# Tuning an antibody against a spore coat protein

The target is a spore coat protein from Bacillota, or possibly one domain of it.

Target sequence: MNLSTKEVNYLKDHLSWELAAAKKCYNHGQQCQDQKLSQLLDDIGRMHQENFVDILNYVNQKAKEV

The binder is an antibody Fv with the starting sequence: VH: QVQLQESGPGLVKPSETLSLTCTVSGGSVSSDRYWWGWIRQPPGKGLEWIGSIIGGVFTLYNPSLKSRVTISVDTSKNQFSLKMNSMTAADTAVYYCARFDGIDIDGWQQLLPEYIQYWGQGTLVTVSS VL: QSALTQPPSVSGAPGQRVAISCTGSSANIGAGNYVHWYQQLPRTAPKLLIYGNSQRPSGVPDRFSGSQSGTSASLVITGLQPEDEADYFCQSWDDSLDATVFGTGTKVTVL

Co-folded model of the target and the binder:
């Protein structure tokens, strides 16, 4: 079952947003002096990256199901 | 370890499409952990990122080139490719394929296309009438 | 107009210290984006020299070091050797351009 053009566009937008969020969390975490805040931002960044990977793998698997 | 080799024509006429292929050994082009991309260098000049692909499906492109660039993957041949439309003399450059890695923090690899760990040898593409 | 500016050239005698600046902005280095460095020997592909501001890959001599402060970064070569004569490029992501960008390049000459 193939994804529609609209669904593909939604997923591209979501992938872009998750990647950007992960990047900001990692970068801001490195700039923080508060170690607890730094660790929290790193943890949040990892969550965004896992979302990115999950969506990426879903799209890839739907392409193979043709 | 990982090796990258560019292939394609060294001469392209103005307004035509450049098509380059990078053959990867020692890694998978469909990996969800590494970005596979293209960089170019005009003779005697600096480096310009063209674009990168991850998981065989998601691309980031240099916005200055995005309108005329397509990067794709052929999983069966373990290759990724660059197509660049509407070539001009300004596009004359050495073209490198590359693997981009993310920063590793405490054994956990961040998935951002940060630095280029492996470079191809480069292939000169000349755009000449 | 490059987002990352480097001096066109620096030089030093063997054994000396040279430093290469990479001047960025609040959109790249100043946004907390990492700086990476590459060495390009004549007629060869670039080679990773420093990543993540200051990390040295295996096989890169410890006389190469990197640092970052504010909107700028620096690559330092101590104990300069003839084989260090090459072009050096910094690299960082630029949030305004939505692209990874390379510095203008610095030719290191060993006198």
């Amino acid at each position: 079952m193939n994804l529609s053009t609209k669904e593909v566009n939604y997923l591209k937008d979501h992938l872009s947003w998750e990647l950007a969020a992960a990047k900001k969390c990692y970068n801001h975490g490195q700039q923080c002096q508060d170690q607890k805040l730094s660790q929290l931002l790193d943890d949040i960044g990892r969550m965004h990256q896992e979302n990115f990977v999950d969506i990426l793998n879903y799209v890839n698997q739907k392409a193979k199901e043709v | 370890q990982v090796q990258l080799q560019e292939s394609g024509p060294g001469l392209v006429k103005p307004s035509e499409t450049l098509s380059l292929t990078c053959t990867v050994s020692g890694g998978s082009v469909s990996s969800d952990r590494y970005w596979w991309g293209w960089i170019r260098q005009p003779p005697g000049k600096g480096l310009e990122w063209i674009g990168s692909i991850i998981g065989g499906v998601f691309t980031l492109y240099n916005p200055s080139l995005k309108s005329r660039v397509t990067i794709s993957v052929d999983t069966s041949k373990n290759q990724f490719s660059l197509k660049m439309n509407s070539m001009t003399a300004a596009d004359t450059a050495v073209y490198y394929c590359a693997r981009f890695d993310g920063i590793d923090i405490d054994g956990w690899q961040q998935l951002l296309p940060e630095y280029i760990q492996y470079w191809g040898q480069g292939t000169l593409v000349t755009v000449s009438s | 107009q490059s987002a990352l500016t480097q001096p066109p050239s620096v030089s030093g005698a063997p054994g000396q210290r040279v430093a290469i600046s990479c001047t960025g902005s609040s959109a790249n280095i100043g946004a907390g984006n990492y700086v990476h460095w590459y060495q390009q020997l004549p007629r060869t592909a670039p080679k990773l020299l420093i990543y993540g501001n200051s990390q040295r890959p295996s096989g890169v001599p410890d006389r190469f070091s990197g640092s970052q402060s504010g909107t700028s970064a620096s690559l330092v070569i101590t104990g300069l050797q003839p084989e260090d004569e090459a072009d050096y490029f910094c690299q960082s992501w630029d949030d305004s351009l939505d692209a990874t960008v390379f510095g203008t390049g610095t030719k290191v000459t060993v006198l």

The site is helical. It includes a hydrophobic patch (L15, L19, F52, L56), basic residues (K23, K24, R46) and a polar stretch around Y26, N27 and Q30. Binder residues are marked VH or VL and numbered sequentially along each chain; unmarked residues are the target's.

Every structure and binding verdict here is computed rather than measured. Each mutant is built on, and compared with, the best design so far, called the reference.

## CDR-H3 and the CDR1 loops

Would a mutant with Q to W at VH position 110 and Y to F at VL position 34 be preferred over the reference?

Result: No, the reference is predicted to bind better. In it, VH Q110 rests against Y26 and VL Y34 hydrogen-bonds to Q30. Phenylalanine lacks the hydroxyl for such a bond, but the mutant cannot be placed reliably on the target, so its contacts offer no explanation.

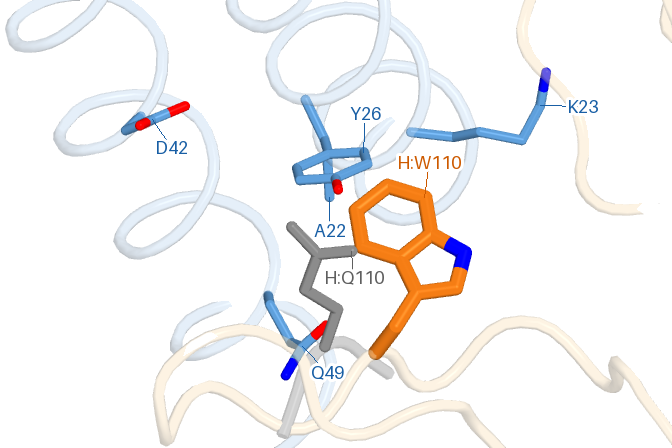
Q to W at VH position 110 is shown with Y26, D42 and Q49, the old side chain in gray, the new in orange and target residues in blue. Dashes in these pictures mark polar contacts in a single prediction; some don't hold up in repeat predictions, and the text doesn't count them.

Which binds more strongly, the reference or a mutant with D to T at VH position 32 and N to D at VL position 33?

Result: The mutant is predicted to be far stronger and becomes the reference. VH T32 trades a hydrogen bond to N57 for packing against L56, which suits its methyl group. VL D33 keeps the bond to N27 and forms a salt bridge with K23, while VL D95 loses its own. Either swap could be responsible.

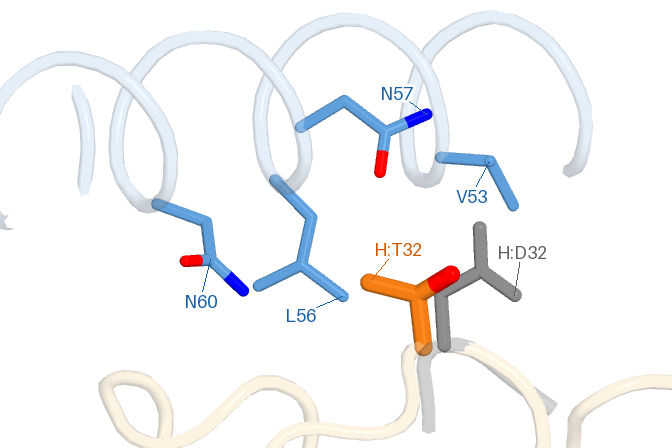
D to T at VH position 32 is shown with V53, L56, N57 and N60.

Quick check on G to A at VL position 30 and G to Y at VL position 32: gain, loss or wash?

Result: A predicted wash, so neither swap is kept. VL A30 loses the glycine's backbone bond to Q31. VL Y32 lies against Q30 and Q31, which its predecessor hardly reached, and makes a backbone bond to Y26. The changes may offset each other.

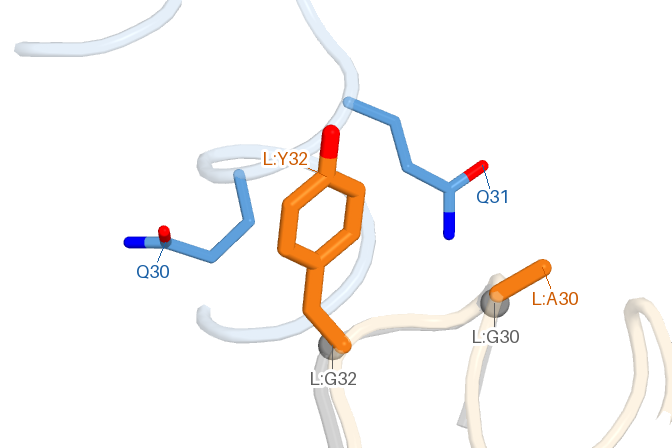
G to Y at VL position 32 and G to A at VL position 30 appear with Q30 and Q31, the old binder overlaid on the new pose.

Would T to S at VH position 32, V to E at VH position 57, Q to W at VH position 110 and A to G at VL position 31 improve on the reference?

Result: No, the reference has the better predicted binding and stays. VH S32 gives up L56 packing for a bond to N57, and VH E57 brings a charge against hydrophobic V59. These plausible costs may outweigh VH W110 spreading from Y26 onto G45 and R46, and VL G31 gaining a backbone bond to Q31.

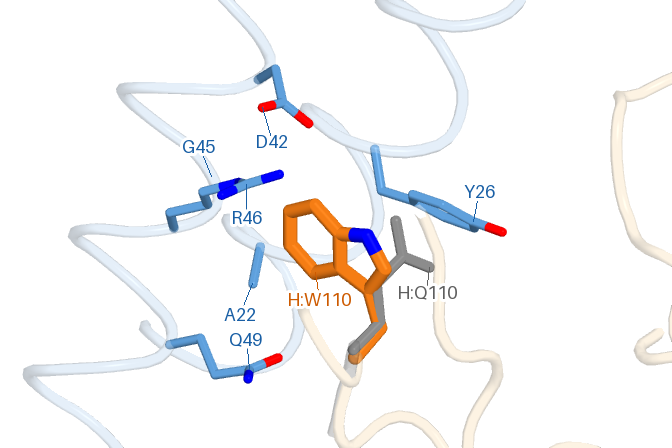
Q to W at VH position 110 is shown with Y26, G45 and R46.

How does Q to R at VH position 110, with W to Y at VL position 93, rank against the reference?

Result: The mutant appears stronger in the prediction, and both swaps carry forward. VH R110 still lies against Y26, and its long, charged side chain adds a hydrogen bond to Q30 and a salt bridge with D42. VL Y93 leans on K23 as the tryptophan did. The contacts point to the arginine, though it is not tested alone.

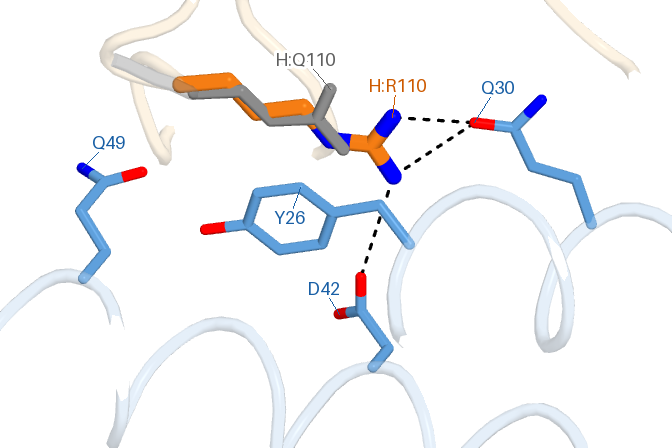
Q to R at VH position 110 is shown with Y26, Q30 and D42.

Is W to L at VH position 108, with D to T at VL position 95, a gain, a loss or a wash?

Result: A predicted loss, so the reference stays. VH W108 hydrogen-bonds to Y26 and covers R46, Q49 and E50, whereas the smaller leucine reaches only R46. VL D95 only grazes K23 and N27 here, and threonine makes no lasting contact. Losing the broad indole ring is the likelier cause.

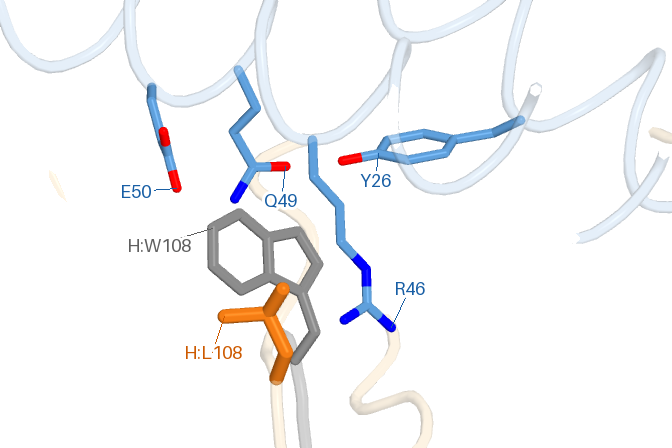
W to L at VH position 108 is shown with Y26, R46, Q49 and E50.

Would a mutant with D to Q at VH position 106 and D to Y at VL position 33 engage the target better?

Result: No, the prediction favors the reference, which is retained. VH position 106 goes from brushing R46 to no stable contact. VL Y33 still bonds to N27, but merely rests against K23 where aspartate paired with its charge. That lost salt bridge may matter, as may VH W108 slipping from Y26 and Q49.

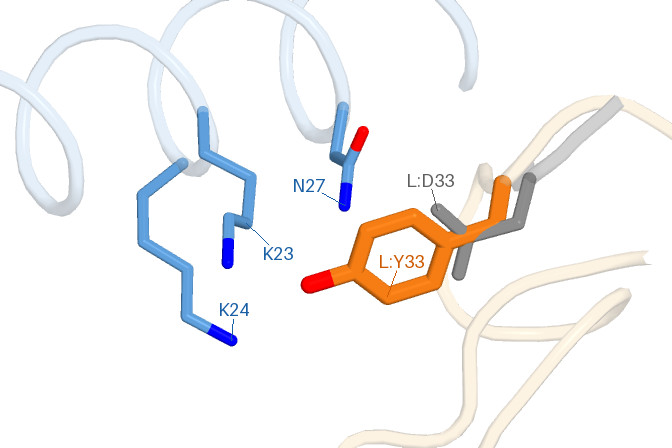
D to Y at VL position 33 is shown with K23, K24 and N27.

Which is stronger, the reference or a mutant with L to Q at VH position 60, R to W at VH position 110, A to G at VL position 31 and D to N at VL position 33?

Result: The reference is expected to bind more strongly and remains. VH W110 covers Y26, G45 and R46 but drops the arginine's links to Q30 and D42. VL N33 holds K23 by a hydrogen bond instead of a salt bridge. The other two positions keep their contacts, so the lost charge pairs are the natural suspects.

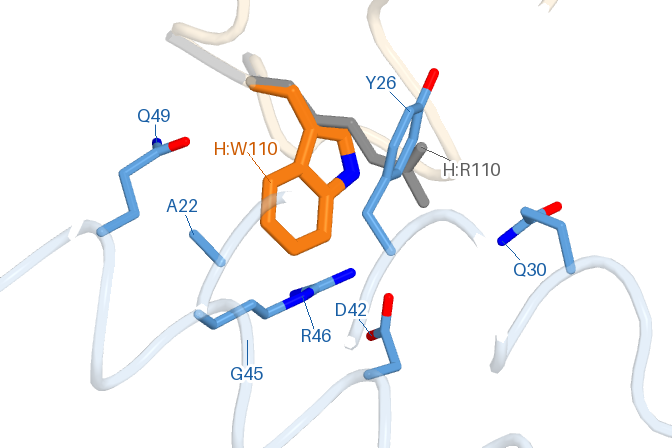
R to W at VH position 110 is shown with Y26, Q30, D42, G45 and R46.

## The CDR-H3 tip and surrounding loops

Gain, loss or wash for L to I at VH position 111, L to F at VH position 112, Q to K at VL position 55 and P to A at VL position 57?

Result: A predicted gain, and all four swaps enter the reference. VH I111 keeps the backbone bond and packing with Q49 and extends to F52 and V53, suggesting that its branched shape fits this hydrophobic surface. VH F112 retains L19 and K23 but leaves Y26. Both VL positions stay clear of the target. VH T32 also picks up N57 and N60, so credit is hard to assign.

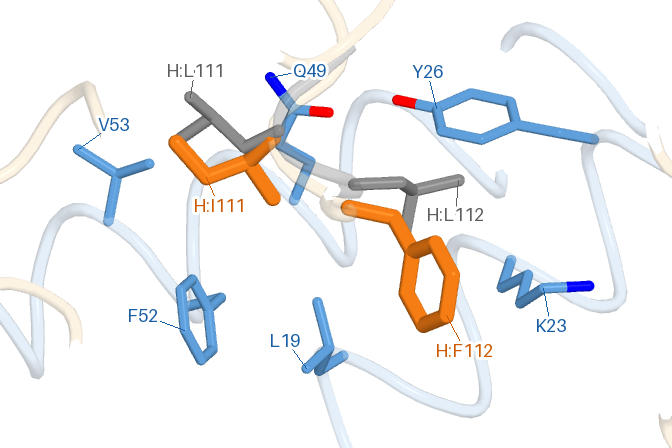
L to I at VH position 111 and L to F at VH position 112 appear with L19, K23, Q49, F52 and V53.

Would W to E at VH position 108, F to E at VH position 112, G to Q at VL position 32 and Y to S at VL position 34 be preferred?

Result: No, the reference is predicted to bind far better and stays. VH E108 forms a salt bridge with R46 but forfeits Y26, Q49 and E50. VH E112 leaves L19 and lies against K23 and Y26. VL Q32 exchanges a backbone bond to Q30 for packing on Q30 and Q31, and short VL S34 loses Q30 altogether. One new charge pair apparently cannot replace three aromatic rings.

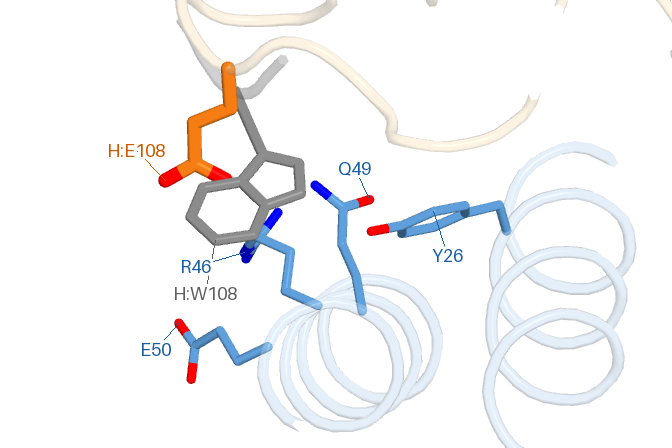
W to E at VH position 108 is shown with Y26, R46, Q49 and E50.

How does S to A at VH position 30, with Y to D at VL position 93, rank against the reference?

Result: They look equivalent in the prediction, so the reference is unchanged. VH position 30 bonds to N60 through its backbone, which alanine does equally well. VL D93 replaces packing on K23 with a salt bridge, but the bonds from VH R110 to D42 and VL Y34 to Q30 disappear, perhaps cancelling any benefit.

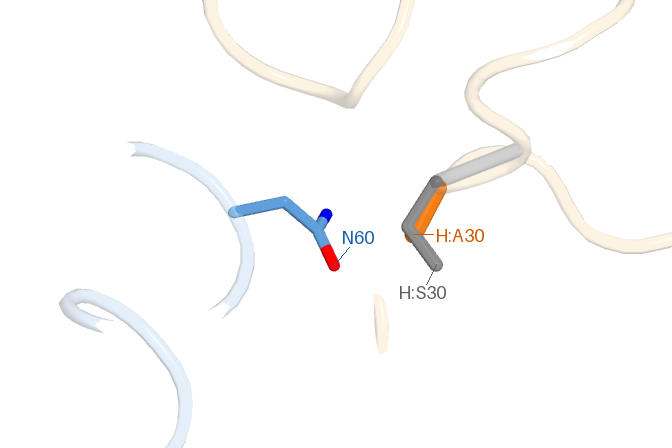
S to A at VH position 30 is shown with N60.

## The hydrophobic patch and the K23 rim

Quick check on I to H at VH position 54 and D to Q at VL position 95: gain, loss or wash?

Result: A predicted loss, and neither swap is kept. VH H54 touches F52 as well as L56, but puts a polar ring on a hydrophobic surface, and VH T32 loses L56 and its bond to N57. VL Q95 trades the K23 salt bridge for a hydrogen bond to K24. Either swap could carry the cost.

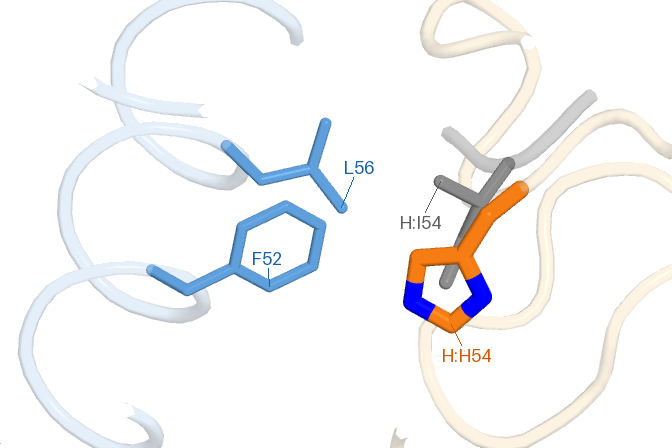
I to H at VH position 54 is shown with F52 and L56.

Would T to G at VH position 32, I to L at VH position 111, G to A at VL position 30 and A to E at VL position 31 beat the reference?

Result: No, the reference is modelled as the better binder and stays. With no side chain, VH G32 only skims L56, where threonine engaged L56, N57 and N60. VH L111 keeps Q49 but loses F52 and V53. VL A30 and VL E31 lose backbone bonds to Q31 and N27, respectively. The damage may be spread across both chains.

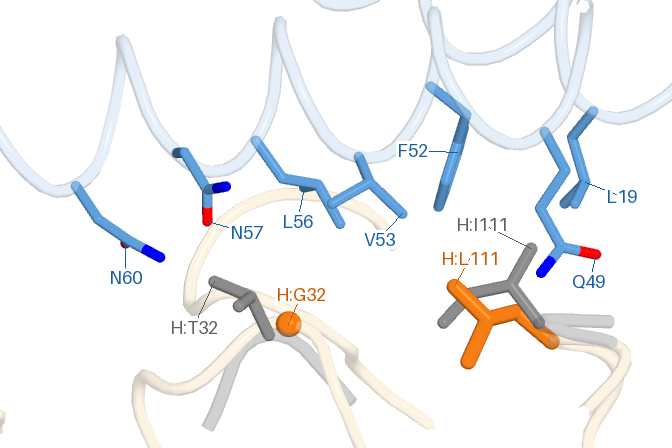
I to L at VH position 111 and T to G at VH position 32 appear with Q49, F52, V53, L56, N57 and N60.

Which is stronger, the reference or a mutant with T to N at VH position 32, F to P at VH position 58, G to M at VL position 32 and D to L at VL position 33?

Result: The reference is predicted to be stronger and is kept. VH N32 holds L56 and the N57 bond but loses N60. VH P58 retains L15 and F52 while trading S16 for L56. VL M32 loses the backbone bond to Q30, and nonpolar VL L33 can bond to neither K23 nor N27. These polar losses probably contribute.

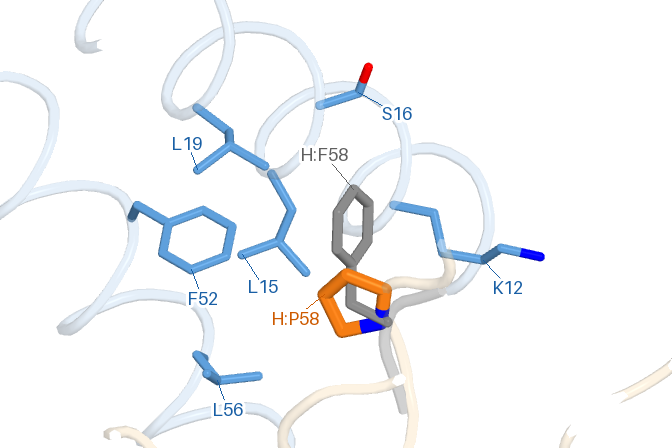
F to P at VH position 58 is shown with L15, S16, F52 and L56.

Is F to L at VH position 112, with Y to K at VL position 93, a gain, a loss or a wash?

Result: A predicted wash, leaving the reference in place. VH L112 covers L19 and K23 like phenylalanine and also reaches Y26. VL K93 still lies against K23 despite their like charges. Neither position appears to need a ring.

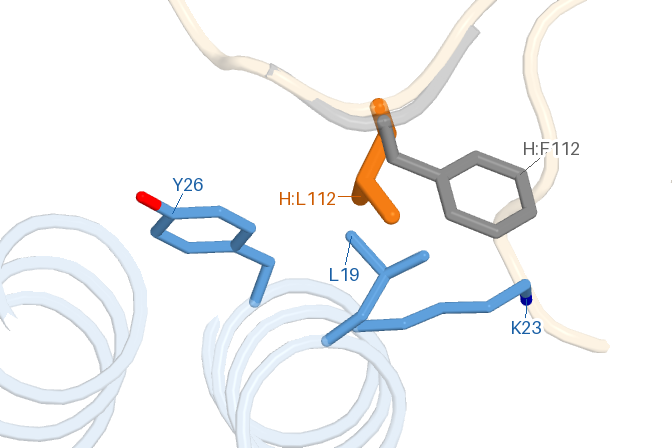
F to L at VH position 112 is shown with L19, K23 and Y26.

## What the target wants

The best design keeps T32, R110, I111 and F112 in VH and D33, K55, A57 and Y93 in VL. It is predicted to bind far better than the starting design, with a confidently modelled interface.

Final sequence: VH: QVQLQESGPGLVKPSETLSLTCTVSGGSVSSTRYWWGWIRQPPGKGLEWIGSIIGGVFTLYNPSLKSRVTISVDTSKNQFSLKMNSMTAADTAVYYCARFDGIDIDGWQRIFPEYIQYWGQGTLVTVSS VL: QSALTQPPSVSGAPGQRVAISCTGSSANIGAGDYVHWYQQLPRTAPKLLIYGNSKRASGVPDRFSGSQSGTSASLVITGLQPEDEADYFCQSYDDSLDATVFGTGTKVTVL

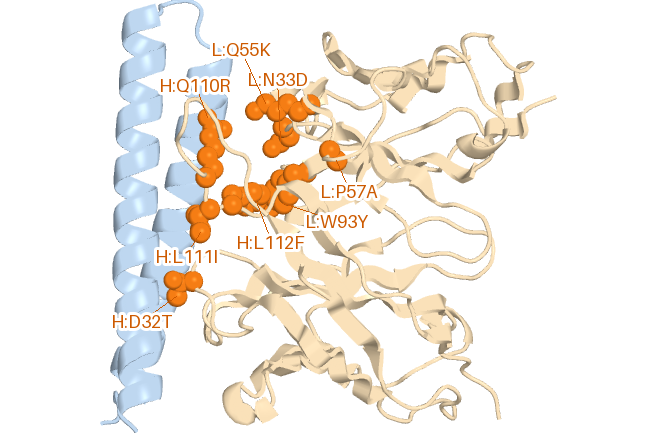
The whole final complex shows the target in pale blue, the binder in pale orange and side chains that differ from the start as orange spheres.

The predictions favor hydrophobic cover over L15, L19, F52, V53 and L56, supplied by VH W35, I54, F58 and I111, with either phenylalanine or leucine at VH position 112. At the patch's edge, they favor threonine at VH position 32, which can both pack and hydrogen-bond.

On the polar side, they favor tryptophan at VH position 108 across R46, Q49 and E50, arginine at VH position 110 near Y26, Q30 and D42, and tyrosine at VL position 34 against Q30. Aspartates at VL positions 33 and 95 complement K23, while VL position 93 appears tolerant.

They argue against shrinking VH W108, placing tryptophan at VH position 110, removing those aspartates, or putting polar side chains on the hydrophobic patch. Because every mutant combines swaps, each of these single-position preferences remains an inference.